# Fitting a minibinder to an acetyltransferase surface

How can a small helical protein cover greasy side chains while satisfying the charges and backbone groups between them? That is the problem posed by this site on UDP-4-amino-4,6-dideoxy-N-acetyl-beta-L-altrosamine N-acetyltransferase from Ideonella. All structures and outcomes here are computed, and none has been tested by experiment.

The target, possibly one domain of the enzyme: MSTERLRPLRAEDLPLVRAWRNHPAVRQHMFTTHEITADEHAQWFQRQQADATRRLYLFERDGVPQGFMHLSGVQPGGVCEWGFYAAPDAPRGTGRAMGAATLAELFEVEQVHKIRGQVLQGNQASLRFHEALGFQPEGVLPQPYVGADGQRQDVHCYGLQAEAWRATRAG

The starting binder, 69 residues long: SSSDDDEDFADAIRSALDKFYDSLTPEQRQAIFMVYENAYSKDSARYLLEQFRDQIGDDLYDYLMEALE

Predicted starting complex, target first:
Amino acid sequence: MSTERLRPLRAEDLPLVRAWRNHPAVRQHMFTTHEITADEHAQWFQRQQADATRRLYLFERDGVPQGFMHLSGVQPGGVCEWGFYAAPDAPRGTGRAMGAATLAELFEVEQVHKIRGQVLQGNQASLRFHEALGFQPEGVLPQPYVGADGQRQDVHCYGLQAEAWRATRAG
Amino acid sequence: SSSDDDEDFADAIRSALDKFYDSLTPEQRQAIFMVYENAYSKDSARYLLEQFRDQIGDDLYDYLMEALE
């Protein structure tokens, strides 16, 4: 049987996760597109560890790491922000599986009120992904970002409340 | 070292968000949060501040850029 799980990120995972983040297929959709150095990434990890409301997860299928999820504002009744990327070579559907597992963790276990995400206009797969998971559009920041091709992109803001998520599970 | 500078930038942004939170509009809060969450270095923080300048507003932008000098 296939086993899917979210587990806490460990320091030993950092080289793998940084390699995913720096891969062109992932990096092109990030808000900063420069390569992240090992020192920058390690310091970022240390900063996250100091905040009890943050969660860093590795998504595994049959023990194989296939995605990374980071969360802020995780507390009962809180508004959580999420960000993620799948391994560049992950099977189709990995992002959706990781997203679904994360929604269950946040709404059922952590008891958050709401989850928010922000997506660059050019990341069409992520736009469709948020809509498919039941997120609602909550606004657009018009064209703050200039991509590597010189094109400005809107930032699309999404939200999903616990009540709405539970209603869709009943269907 | 660059390690110490990188820690200082995150603290500066977080401190500004905490200090001014009640006086910021929701759009300003969102933009500052985006800078905080997506910066990995002082240079990337300054880059993101410039990209979100219209949403942040000139006064807060100037404050943060000075703090990141």

Each step makes substitutions in the working design, the best binder so far, and is compared with it.

## Helices 1 and 3

Q: Are D6E and L48H together positive, negative or null for predicted affinity?

A: Negative, most likely. Binder Leu48 rests on target Phe31 and Thr32, while binder Asp6 only grazes target Gln43 and Arg47. The variant cannot be placed reliably, so a poor match between polar histidine and Phe31 is only a guess. The starting design stays.

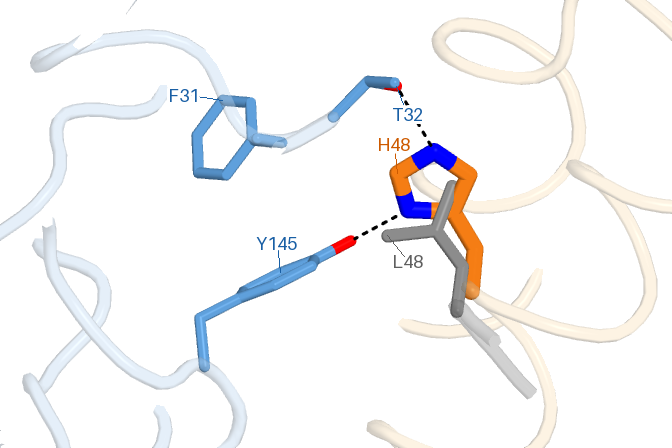
L48H near target Phe31, Thr32 and Tyr145, with the old side chain gray, the new one orange and target residues blue. Dashes in these pictures mark polar contacts in a single prediction; a bond that most other predictions lack is treated as absent in the text.

Q: Do E7N, F9W and Q51N leave predicted binding better or worse?

A: Better, and all three enter the working design. Binder Asn7 gains a hydrogen bond to target Arg47, and Trp9 lies against that arginine, which phenylalanine hardly reaches. A broad indole ring generally suits arginine's flat, charged end. Binder Asn51 gives up a hydrogen bond to the target's Val146 backbone, while binder Gln55 gains one to the Pro142 backbone. No single substitution can take the credit.

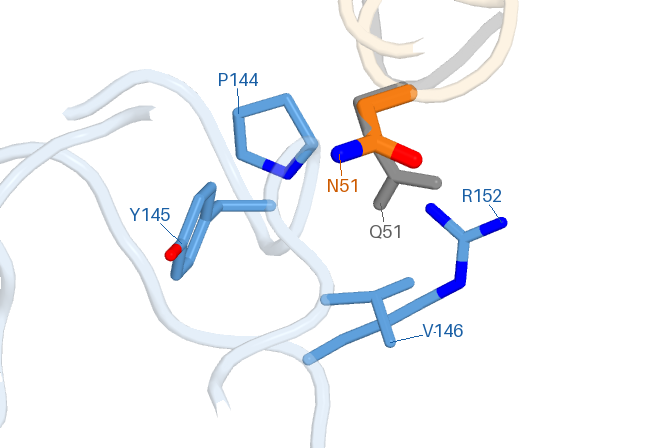
Q51N beside target Pro144, Tyr145, Val146 and Arg152.

## Helix 2 and its neighbours

Q: How do Q30K, M34N and F52L affect modelled recognition of the target?

A: Recognition suffers badly, and the working design stands. Binder Met34 normally nestles against target Phe31, Gln118 and Val155, and binder Phe52 against target Pro144. No dependable pose emerges. Asparagine may be too polar for methionine's place, and the new lysine may repel target Arg116.

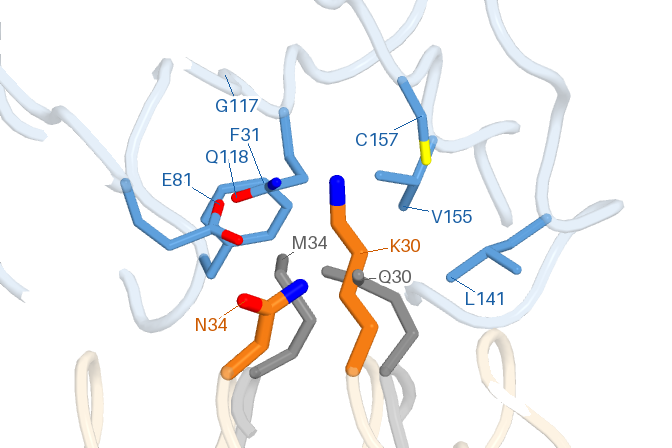
Q30K and M34N, overlaid on the earlier pose, near target Phe31, Gln118 and Val155.

Q: Is M34R with N51H a neutral change for predicted binding?

A: No, it is strongly detrimental and is dropped. Binder Asn51 has little contact to lose, so suspicion falls on putting a charge in methionine's largely nonpolar seat. Without a trustworthy pose, that remains an inference.

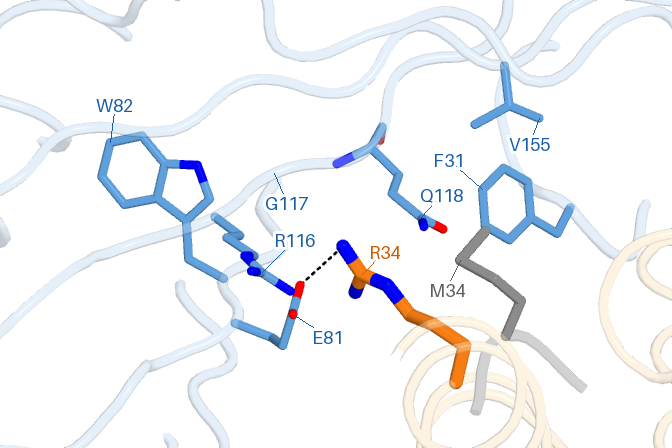
M34R among target Phe31, Glu81, Arg116, Gln118 and Val155.

Q: Do S2N, M34Q and Y40F rate as positive, negative or null for predicted affinity?

A: Probably negative, so none is kept. Binder Gln34 holds target Phe31 and Gln118 but loses Val155. Binder Phe40 retains target Ile36 and Trp44 and adds His41, and binder position 2 stays out of contact. The hydrogen bond from binder Gln55 disappears, and that loss or glutamine's polarity beside Phe31 could be the cost.

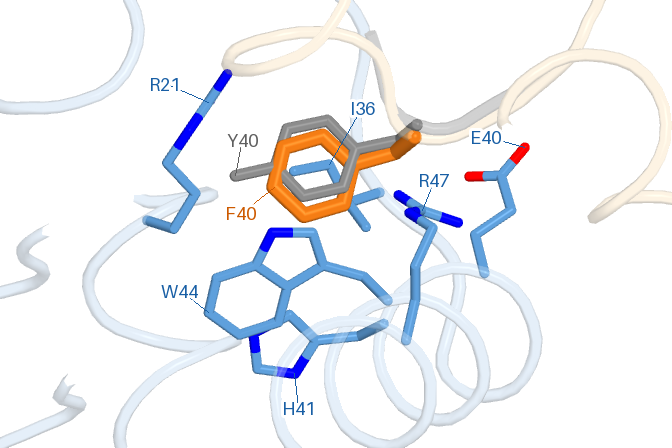
Y40F near target Ile36, His41 and Trp44.

Q: With E27D, Q30W and N51R, is binding expected to be better or worse?

A: Worse, and the working design is unchanged. Replacing glancing contacts, binder Trp30 hydrogen-bonds to target Gln118 and covers Leu141, Pro144 and Val155, while binder Arg51 engages target Tyr145 and Val146. Binder position 27 remains marginal. However, binder Asn7, Tyr47 and Gln55 all lose hydrogen bonds, which may outweigh the added packing.

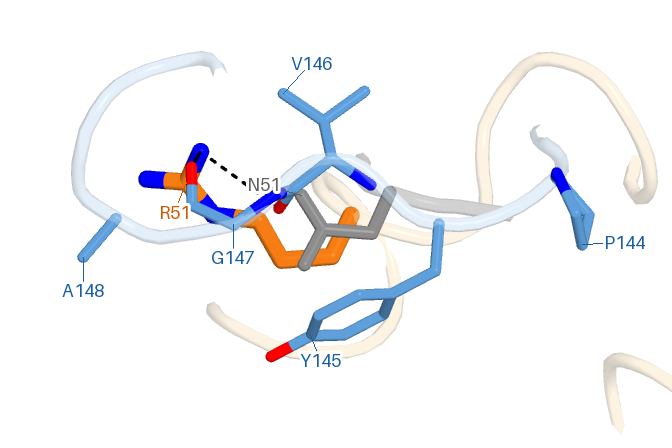
N51R alongside target Pro144, Tyr145 and Val146.

Q: What do M34W, E37W and Y40V do to predicted recognition?

A: It deteriorates sharply, and the set is discarded. The step removes binder Glu37's salt bridge to target Arg54, takes away the ring lying on target Ile36 and Trp44, and may crowd methionine's niche. The variant has no reliable placement to tell these causes apart.

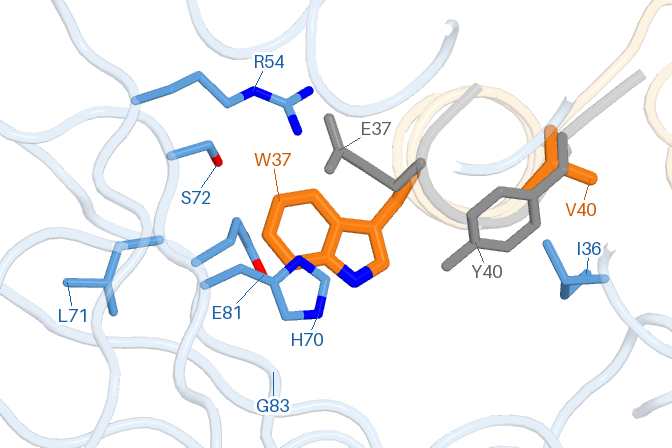
Y40V and E37W with target Ile36, Arg54, His70 and Ser72.

## The central loop and helix 3

Q: Are Y40F, S41G and F52Q neutral as far as modelled binding goes?

A: No, they are very harmful and are left behind. Binder Phe40 again keeps its packing, but Gly41 loses serine's contact with target Glu40, and binder Gln52 scarcely reaches target Pro144. Binder Gln55 also loses its hydrogen bond, and new ones elsewhere do not compensate. Aromatic rings pack well on proline and glycine loosens loops, so either F52Q or S41G could matter.

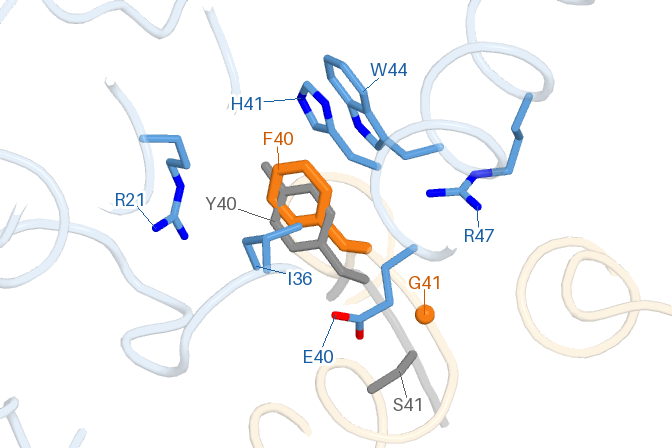
Y40F and S41G near target Ile36, Glu40, His41 and Trp44.

Q: Is L48I with N51F positive, negative or null for computed affinity?

A: Most likely negative, so neither is retained. Binder Phe51 reaches target Phe31, Leu120 and Tyr145, but binder Ile48 keeps only Thr32 and slips off Phe31. Binder Tyr47 loses its bond to the target's Val146 backbone. Leucine's shape may fit here better than its isomer's.

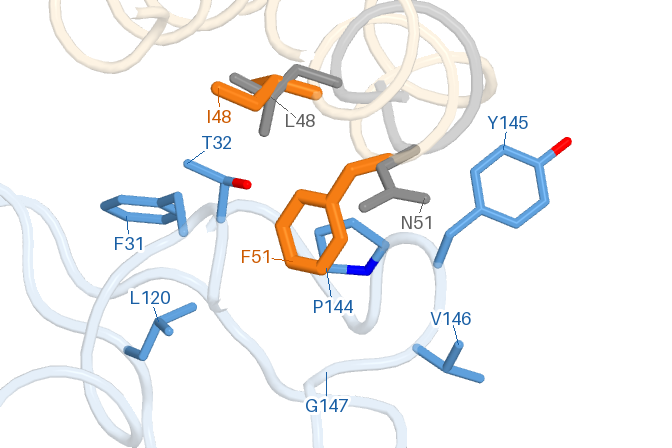
N51F and L48I with target Phe31, Thr32, Leu120 and Tyr145.

Q: Is predicted binding better or worse after N7S, Y47K and Q55M?

A: Worse, and the working design holds. Each substitution removes a hydrogen bond, respectively to target Arg47, the Val146 backbone and the Pro142 backbone. Binder Met55 does lie against target Leu141 and Pro144, but it lacks glutamine's donor group. Packing apparently cannot replace these polar links.

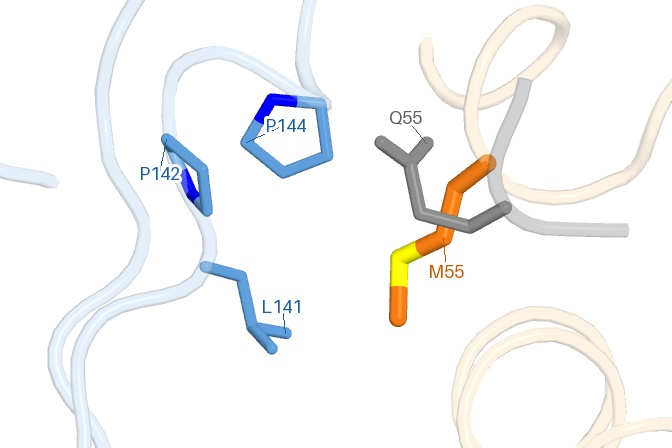
Q55M beside target Leu141, Pro142 and Pro144.

## The target's strands

Q: What is the effect of Q30E and M34I on modelled recognition?

A: Recognition improves, and both join the working design. Where glutamine only brushes the surface, binder Glu30 forms a salt bridge with target Arg116, hydrogen-bonds to Gln118 and touches Leu141 and Cys157, despite the like charge of nearby Glu81. Binder Ile34 keeps a nonpolar surface against target Phe31 and Gln118. The pair succeeds even though contact with target Val155 and the hydrogen bond from binder Tyr47 are lost.

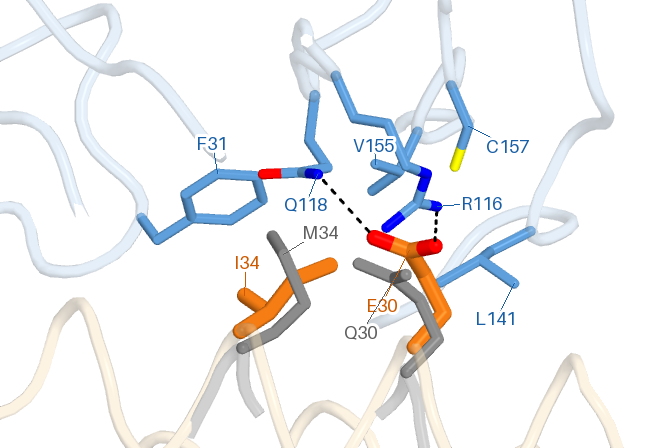
Q30E and M34I among target Phe31, Arg116, Gln118 and Cys157.

## The target's loops and the binder's outer surface

Q: Is Q55N with Y63E neutral for predicted binding?

A: Yes, and neither is adopted. The shorter amide of binder Asn55 preserves the bond to the target's Pro142 backbone and touches Leu141. Binder position 63 makes no steady contact either way.

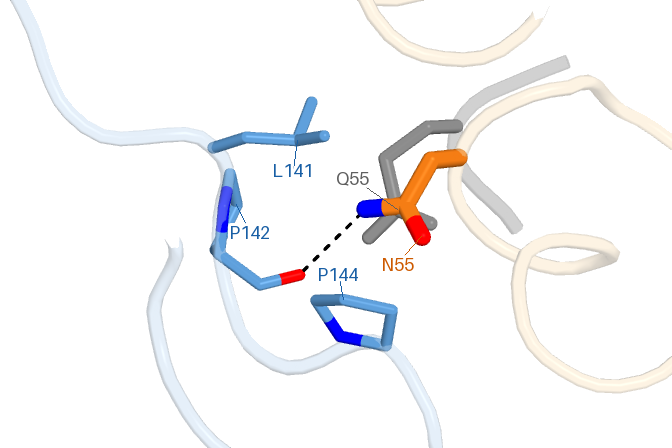
Q55N with target Leu141, Pro142 and Pro144.

Q: How do D5T and Q55N rate for expected affinity: positive, negative or null?

A: Null, most likely, so the working design stays. Binder position 5 remains off the interface, and asparagine again supplies the same hydrogen bond as glutamine.

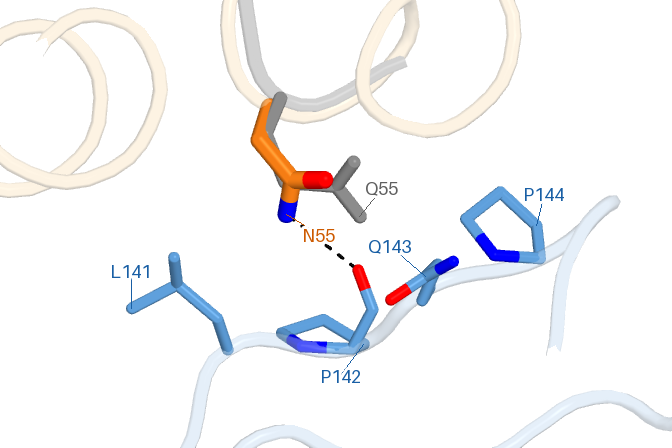
Q55N along target Leu141 to Pro144.

Q: Do S1L, Y36E and N38L make computed binding better or worse?

A: Far worse, and they are rejected. Binder Asn38 sits against target Phe31, whereas binder Ser1 and Tyr36 only skim the target. Leucine might seem a good partner for that ring, yet the variant finds no convincing pose. The contacts do not explain so large a drop.

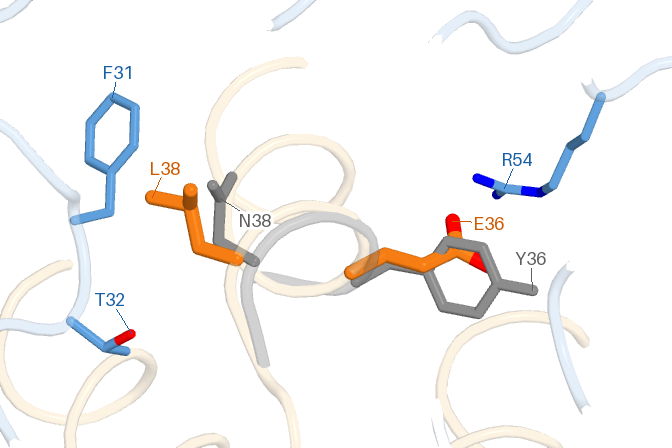
N38L and Y36E, overlaid on the earlier pose, near target Phe31, Thr32 and Arg54.

Q: How does predicted recognition respond to Y21R, L24M and Q55N?

A: It looks essentially the same, and nothing is carried forward. Binder positions 21 and 24 have no lasting target contact before or after, and Asn55 maintains the bond to target Pro142.

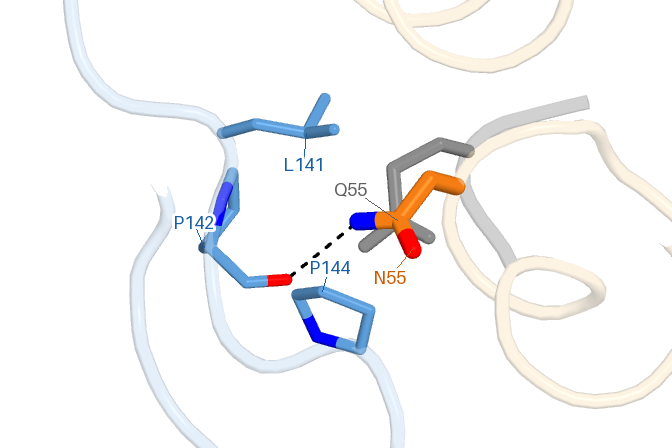
Q55N near target Leu141, Pro142 and Pro144.

Q: Are Y47R, Q55N and L60F neutral for modelled binding?

A: No, they are beneficial and pass into the working design. Binder Arg47 trades tyrosine's packing on target Thr32 for a hydrogen bond to His34. Binder Asn55 keeps its bond and settles against target Leu141 and Pro144, while binder Phe60 has no steady target contact. Since Q55N appears in three neutral steps, the gain may depend on the arginine, an indirect effect of the phenylalanine, or the combination.

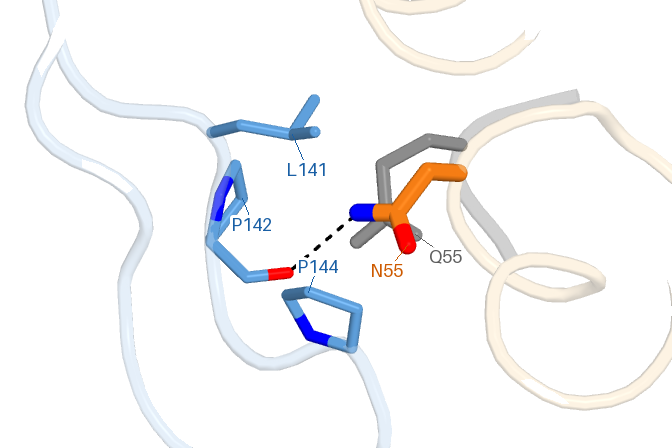
Q55N next to target Leu141, Pro142 and Pro144.

Q: Are S2D, D58E and E69S positive, negative or null for predicted affinity?

A: Probably null, and they are not kept. None of these binder positions engages the target steadily with either side chain.

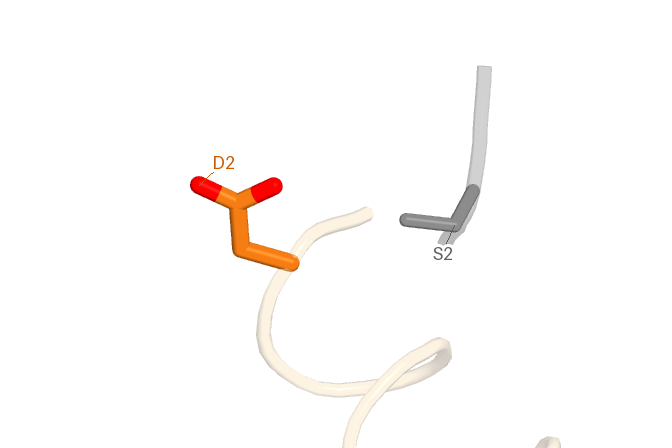
S2D, with the old binder overlaid on the new pose and no target residue near enough to draw.

## The whole interface

The best design carries E7N, F9W, Q30E, M34I, Y47R, Q51N, Q55N and L60F. It is predicted to bind far better than the start, with a confidently modelled interface.

Its sequence: SSSDDDNDWADAIRSALDKFYDSLTPEQREAIFIVYENAYSKDSARRLLENFRDNIGDDFYDYLMEALE

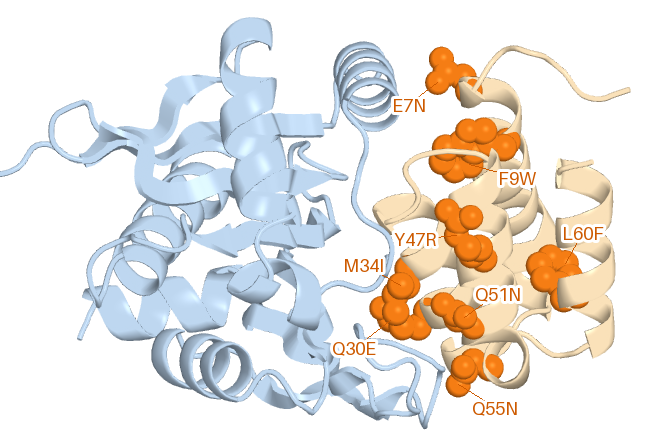
The final complex, with the target pale blue, the binder pale orange and side chains that differ from the start as orange spheres.

The predictions favor a nonpolar cover for target Phe31, supplied by binder Ile34, Leu48 and Phe52, with Asn38 alongside. They also favor an aromatic ring at binder position 40, against target Ile36 and Trp44, and glutamates at binder positions 30 and 37, paired with target Arg116 and Arg54.

Around this centre, binder Asn7 and Trp9 lie against target Arg47, and the binder's own Arg47 hydrogen-bonds to target His34. Amides suit the target's loop backbone: binder Asn51 bonds to Tyr145, and either asparagine or glutamine at binder position 55 bonds to Pro142.

Because substitutions come in groups, the warnings are tentative. The predictions disfavor polar, charged or very bulky residues at binder position 34, replacing Leu48, removing the ring at 52, and adding large side chains at 51 at the expense of existing hydrogen bonds.